The target is an L,D-transpeptidase-like protein from Pseudomonadota.

Target sequence: MAKRIVVSLKDQQLVAYEGTKKAFTFDCMTGDADHPTDKGVFYIIWKSKNHVSKAYGVKMHFALFFTTDGKAIHQYHAPGFHVTRSLKKNASDWFGSHGCVRLQEEDAKRIYKWAQVKTSVTVI

Starting binder sequence: DNEFDKEMYEMIKSFFEFMKEEVRSGEMSIEEFAESMAENREDFKEDFEDDPELYEKIIKAMKELLKELQ

The two are predicted to dock like this:
């Protein structure tokens, strides 16, 4: 079954599929107006359990890179971080996402173990 | 298929240029990058199992990058 990820900017949700079956549905936080998460079809090109990004000024855990300039689906370590719809409004100031897709720790670990290089990432 | 896999290879090579800058800036140690490469090498065996020639090209590119950084 082909693995694919769909990120909804409107819903702030990430859905992982195996063929037509949903494997996971996670709340996520995407880029803000100044550094948006670009819409389109992308692919996982690199996986890293730990990465410190100078380009984006952030530590990335369980990173699934989907752009050649280092944007990723990853966990962001911040005290008290919970990805919910009620928190989306305030997330951009302290996440520094720069177009990355951020998940809480448990969700990031699960998607990291599941995803492979060549898994598609569709941002809508 | 072969065209998609060729496109994946080119994207990975371009990403290596990004990662090279991350290591050269001093934010990421060469040891940490080598650990990440080892993890991806294991995954690539499965991810590219239908195209062993392309897998070998990716592995060769990884080795060349590590050599350049050392």
């Amino acid at each position: 079954m082909a693995k694919r990820i769909v990120v909804s900017l409107k819903d702030q949700q990430l859905v992982a599929y195996e063929g037509t079956k949903k494997a996971f549905t996670f709340d996520c936080m995407t880029g803000d107006a100044d550094h948006p998460t670009d819409k389109g079809v992308f692919y996982i090109i690199w996986k890293s359990k730990n990465h410190v990004s100078k380009a984006y000024g952030v530590k990335m855990h369980f990173a699934l890179f989907f752009t050649t300039d280092g944007k990723a689906i990853h966990q962001y370590h911040a005290p008290g971080f919970h990805v919910t719809r009620s928190l989306k409004k305030n997330a951009s100031d302290w996440f520094g996402s720069h177009g990355c897709v951020r998940l809480q720790e448990e969700d990031a670990k699960r998607i990291y173990k599941w995803a492979q290089v060549k898994t598609s990432v569709t941002v809508i | 298929d072969n065209e998609f896999d060729k496109e994946m290879y080119e994207m990975i090579k371009s990403f290596f240029e990004f990662m090279k800058e991350e290591v050269r800036s001093g934010e990421m140690s060469i040891e940490e990058f080598a650990e990440s490469m080892a993890e991806n090498r294991e995954d690539f065996k499965e991810d590219f199992e239908d195209d062993p020639e392309l897998y070998e090209k990716i592995i060769k590119a990884m080795k060349e990058l590590l050599k350049e950084l050392q």

All structures and binding outcomes described here come from a model, and none has been measured.

The first mutant, F15I with M19N, is a far poorer predicted binder than the starting design, which remains the reference. There, binder Phe15 in helix 1 lies against target Ile45, Trp46, Phe65 and Thr68, and binder Met19 meets target His51. The mutant cannot be placed reliably on the target. Lost nonpolar bulk is a plausible cause, but neither substitution can be blamed alone.

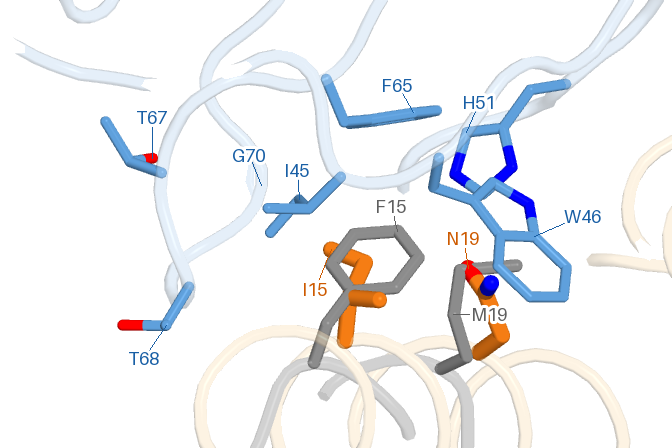
F15I and M19N near target Ile45, Trp46, His51 and Phe65, with old side chains in gray, new ones in orange and target residues in blue. Dashes in these pictures mark polar contacts in a single prediction; the description keeps to bonds found in a majority of the models.

Combining M11F, F16P and F48Y also gives a much poorer predicted binder. In the reference, binder Met11 touches target Thr68, Phe16 touches target Trp46, and Phe48 touches target Val117 and Lys118. No dependable binding mode emerges for the mutant. Proline lacks a backbone amide hydrogen and may disrupt helix 1.

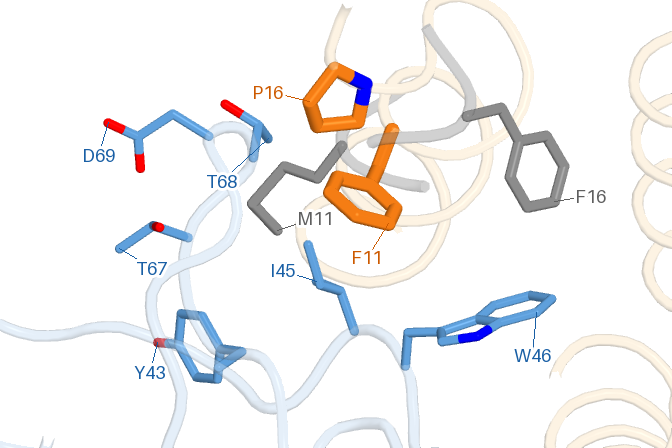
M11F and F16P, laid onto the reference pose, near target Ile45, Trp46 and Thr68.

F15M with E39K is a far poorer predicted binder. Binder Met15 retains target Ile45, Trp46 and Phe65 but loses Thr68. In helix 2, Lys39 gives up the glutamate's contact with target Lys49 and its hydrogen bond to target Tyr112, and the salt bridge from binder Asp43 to target Lys47 disappears. Both the missing ring and a positive charge near target lysines could contribute.

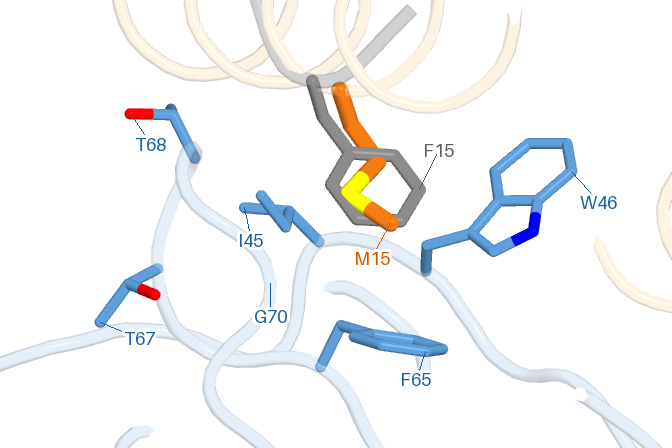
F15M beside target Ile45, Trp46, Phe65 and Thr68.

Pairing F15I with E27I yields a poorer predicted binder. Binder Ile15 keeps the phenylalanine's partners, and loop residue 27 still meets target Lys54, although other contacts lapse, including that of binder Ile12 with target Ile45. A branched aliphatic side chain may fill this site less well than a flat ring, even while touching the same residues.

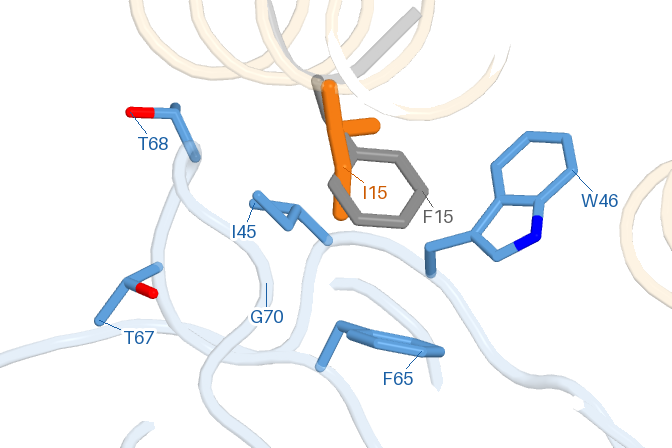
F15I among target Ile45, Trp46, Phe65 and Thr68.

With F16Y and S36I, the design is a much poorer predicted binder. Both original residues engage target Trp46, Phe16 through packing and Ser36 through a hydrogen bond. The mutant's placement is too uncertain to interpret, but isoleucine cannot make that side-chain bond, and tyrosine may bring a hydroxyl into nonpolar surroundings.

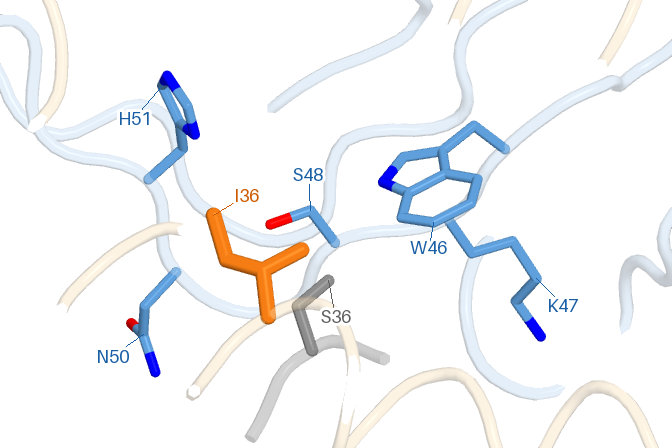
S36I near target Trp46, Ser48 and His51.

S36E with F44Y is a better predicted binder and becomes the reference. Where serine bonded only to target Trp46, the longer Glu36 hydrogen-bonds to target Trp46, Ser48 and His51. Binder Tyr44, also in helix 2, preserves the ring's packing against target Trp46 and Val117 and adds a hydrogen bond to the backbone of Ile45. The wider polar network probably helps, though the two substitutions are not separated here.

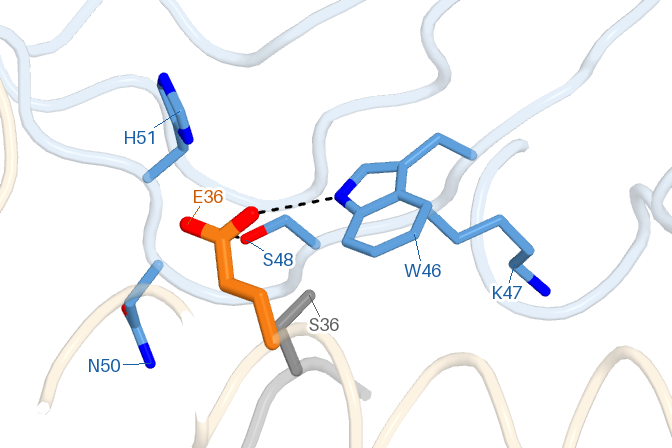
S36E alongside target Trp46, Ser48 and His51.

Against this reference, E36W, D47N and F48Y make a far poorer predicted binder. Binder Trp36 still rests on target Trp46 and Ser48 but forms none of the glutamate's hydrogen bonds. Binder Asn47 keeps a bond to the backbone of target Val117, while Tyr48 loses contact with that valine. Changes at either end of the helix 2 contact surface could be responsible.

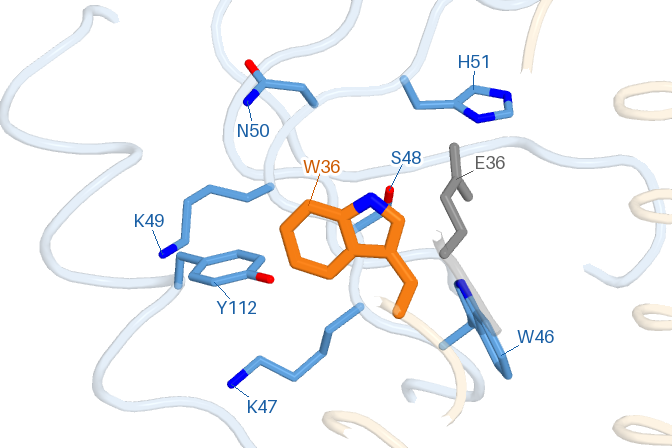
E36W with target Trp46, Ser48 and His51.

The mutant carrying E36Q, N40D and D43L is likewise a far poorer predicted binder. Binder Gln36 only grazes the target, and Asp40 trades the asparagine's hydrogen bond to the backbone of target Lys47 for one to Trp46. Binder residue 43 makes marginal contact before and after. Disruption of the polar network at binder positions 36 and 40 seems the likelier explanation.

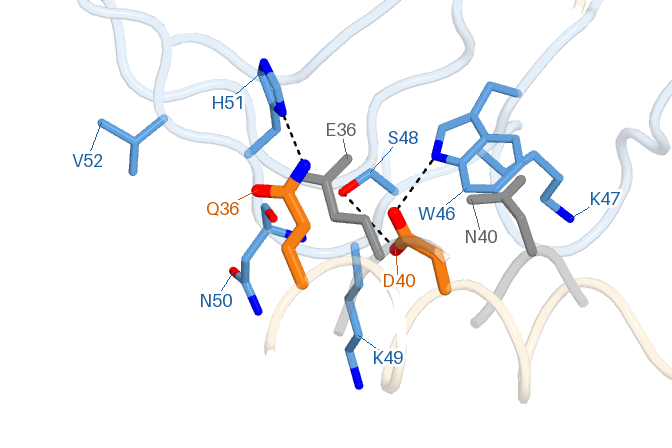
E36Q and N40D near target Trp46, Lys47, Ser48 and His51.

S14Q, E36K and D47E leave predicted binding about the same and are not retained. Despite its reversed charge, binder Lys36 packs against target Trp46 and hydrogen-bonds to Ser48 and the backbone of Asn50. Binder Gln14 stays on target Thr68, and Glu47 bonds to target Gln116 in place of the Val117 backbone. Hydrogen bonding may therefore matter more than charge at binder position 36.

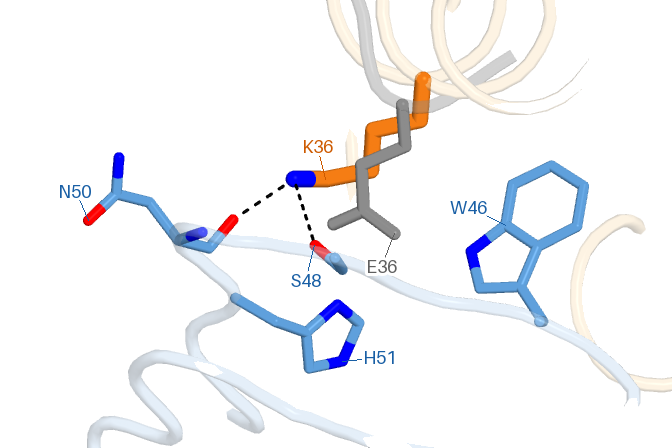
E36K beside target Trp46, Ser48 and Asn50.

F4L, D5I and E39D produce a comparable predicted binder, so the reference stands. At the start of helix 1, Leu4 keeps target Tyr43 but loses Lys118, and Ile5 forfeits the salt bridge to that lysine. Binder residue 39 goes from marginal contact to none that persists. The salt bridge appears dispensable, perhaps because water competes for exposed charges.

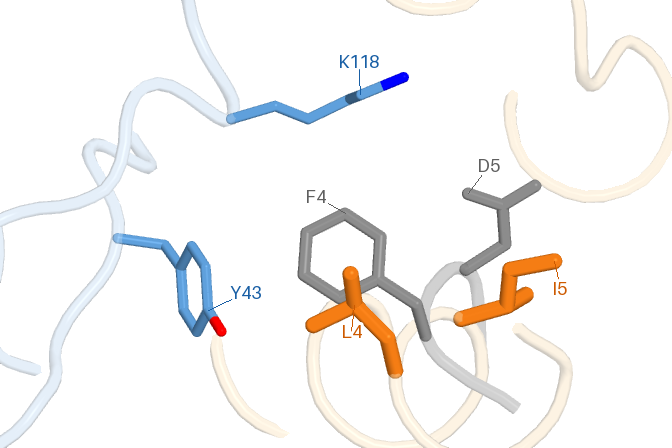
F4L and D5I next to target Tyr43 and Lys118.

M19R with D47A gives a better predicted binder, and both substitutions are carried forward. Binder Arg19 lies against target Phe65, whereas methionine touched Trp46 and His51. Binder Ala47 loses the aspartate's bond to the backbone of target Val117, but packs against Val117 and Lys118 and hydrogen-bonds to the latter through its own backbone. A small, helix-favoring residue may let helix 2 settle here, although the arginine could also contribute.

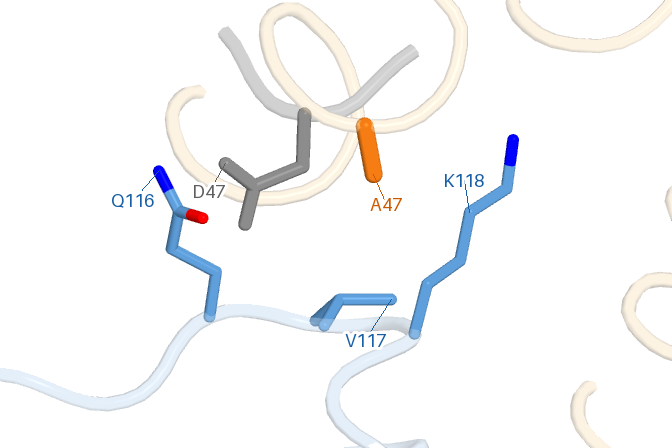
D47A against target Gln116, Val117 and Lys118.

Predicted binding is essentially unchanged by E32S, E39D and K45R, which are set aside. Binder positions 32 and 45 have no lasting contact with the target in either form. Shortening Glu39 removes only fleeting contacts, including those with target Lys49 and Tyr112, consistent with a peripheral role.

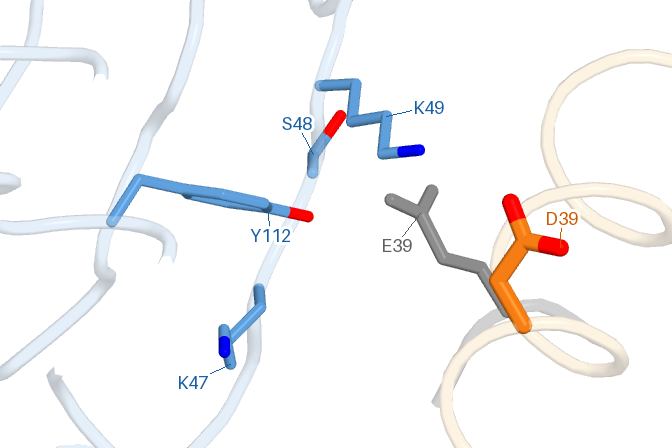
E39D near target Lys47, Lys49 and Tyr112.

E10Q with F18Y is neither a better nor a poorer predicted binder, and the reference is kept. Binder residue 10 remains off the interface, while Tyr18 covers target Asp69 and Gly70 as phenylalanine did. Its hydroxyl gains no hydrogen bond to this target loop.

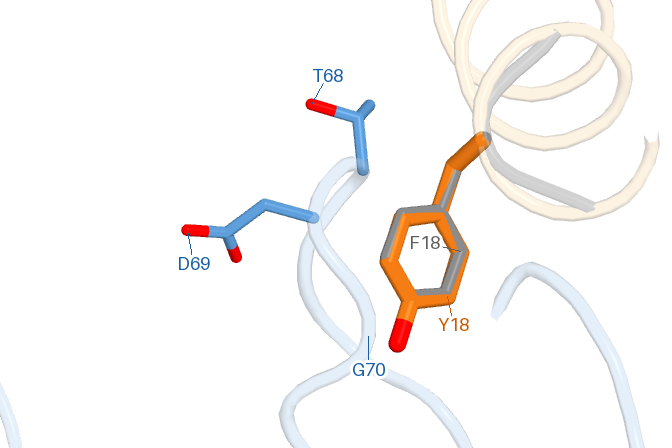
F18Y beside target Thr68, Asp69 and Gly70.

Together, M11L, S14R and F16L make a better predicted binder, which becomes the reference. Binder Leu11 adds target Ile45 to the methionine's contact with Thr68, and Arg14 stays on that threonine. Binder Leu16 maintains contact with target Trp46, which Met62 of helix 3 now also touches. Closer nonpolar packing and greater helix propensity are plausible reasons, but the gain belongs to the set.

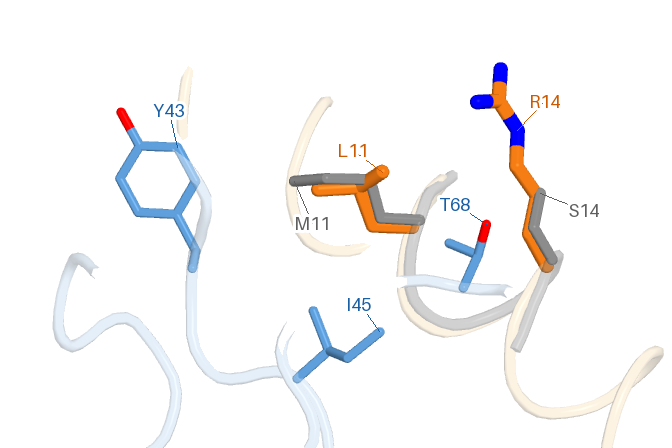
M11L and S14R near target Tyr43, Ile45 and Thr68.

The F15Y, E27K and D43L mutant is a similar predicted binder and is not adopted. Of the phenylalanine's target partners, Tyr15 keeps only Trp46. Binder Lys27 loses a hydrogen bond to the backbone of target Ala55, and Leu43 replaces the salt bridge to target Lys47 with packing. The contacts do not explain why these losses cost so little.

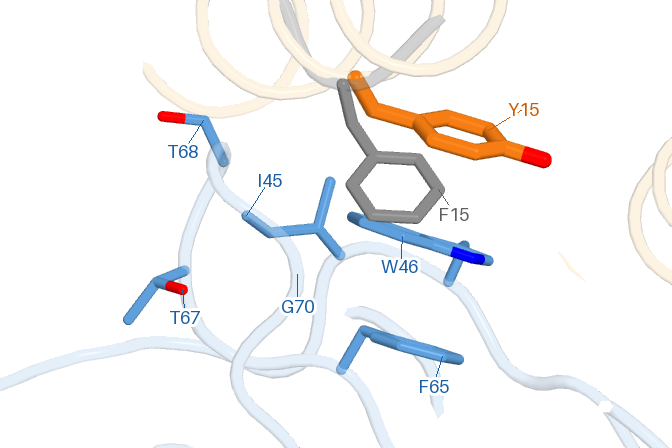
F15Y among target Ile45, Trp46, Phe65 and Thr68.

M8T with R19H is a far poorer predicted binder. Binder Thr8 loses the methionine's hold on target Tyr43 and Lys118. Binder His19 only brushes target His51, whereas Arg19 in the current reference hydrogen-bonds to it and touches Phe65. The binder also shifts on the target. Threonine, being short and branched, may fail to span the gap, though its effect is not isolated.

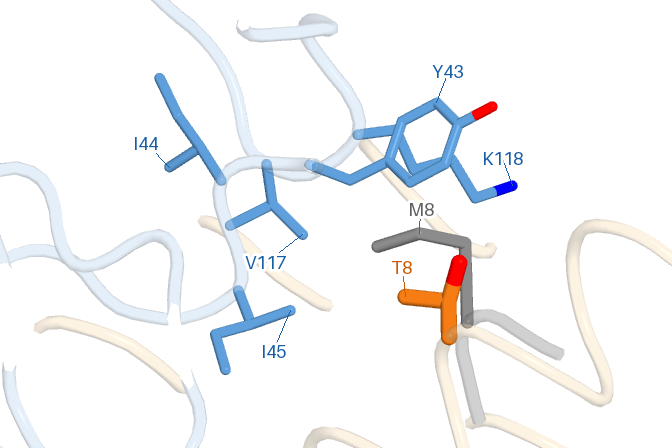
M8T near target Tyr43, Ile45 and Lys118.

Y44F with L65V gives an equivalent predicted binder, leaving the reference in place. Binder Phe44 still packs against target Trp46 and Val117 without the hydrogen bond to the Ile45 backbone, and binder residue 65 in helix 3 remains out of contact. The hydroxyl thus seems optional, suggesting that S36E mattered more in the earlier pairing with F44Y.

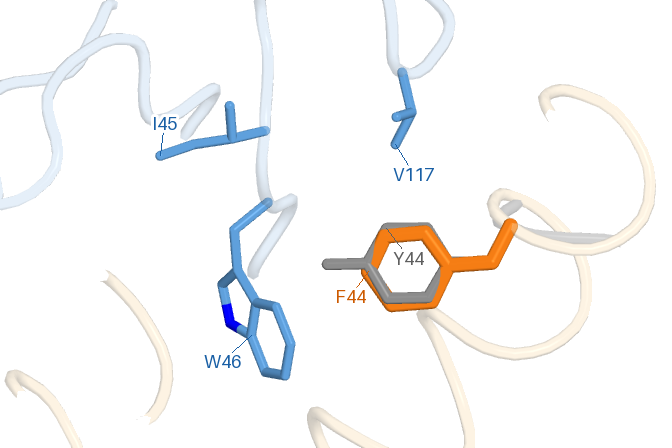
Y44F beside target Ile45, Trp46 and Val117.

R19G, E39D and Y44F also leave predicted binding about level and are not kept. Binder Gly19 abandons target His51 and Phe65, Asp39 loses a bond to the backbone of target Lys49, and Phe44 again keeps its packing without the hydrogen bond. Since the arginine can be removed here, M8T becomes the stronger suspect in the M8T and R19H mutant, although histidine could be harmful in its own right.

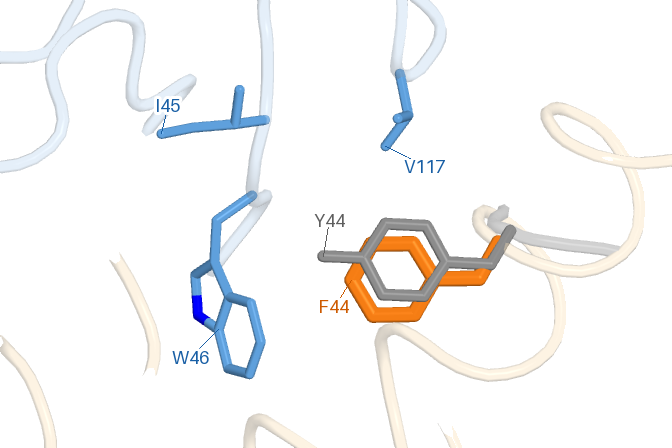
Y44F in this mutant, with target Ile45, Trp46 and Val117.

The best design overall carries M11L, S14R, F16L, M19R, S36E, F44Y and D47A. It is a far better predicted binder than the starting design, and its interface is modelled with confidence.

Final binder sequence: DNEFDKEMYELIKRFLEFRKEEVRSGEMSIEEFAEEMAENREDYKEAFEDDPELYEKIIKAMKELLKELQ

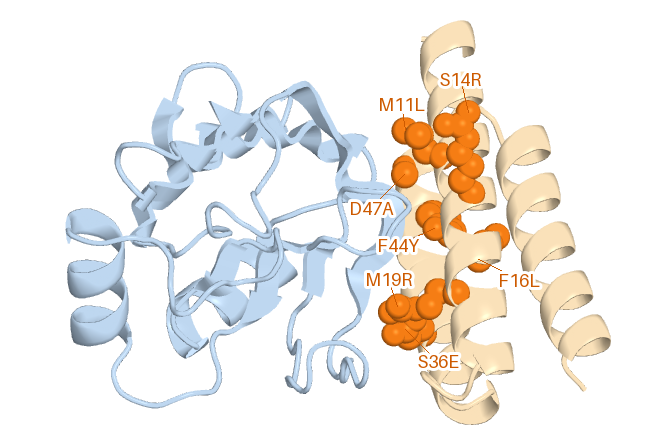
The final complex, with the target in pale blue, the binder in pale orange and side chains that differ from the start as orange spheres.

The predictions favor a binder that surrounds target Ile45 and Trp46 with nonpolar side chains: Leu11, Ile12, Phe15 and Leu16 from helix 1, Phe33, Met37 and either tyrosine or phenylalanine at position 44 from helix 2, and Met62 from helix 3. Binder position 15 appears to prefer an aromatic ring. Beside this core, binder Met8, a small Ala47 and Phe48 cover the target patch formed by Tyr43, Val117 and Lys118.

The favored polar contacts come from a long side chain at binder position 36 that hydrogen-bonds around target Ser48, as glutamate and lysine do, and from binder Asn40, which bonds to the backbone of target Lys47. The salt bridges of binder Asp5 and Asp43 appear replaceable.

The predictions argue against proline within helix 1, isoleucine or methionine at binder position 15, a short polar residue at 8, tyrosine at 48, and substitutions that forfeit the hydrogen bonds at 36. Because every mutant combines substitutions, each of these preferences remains an inference.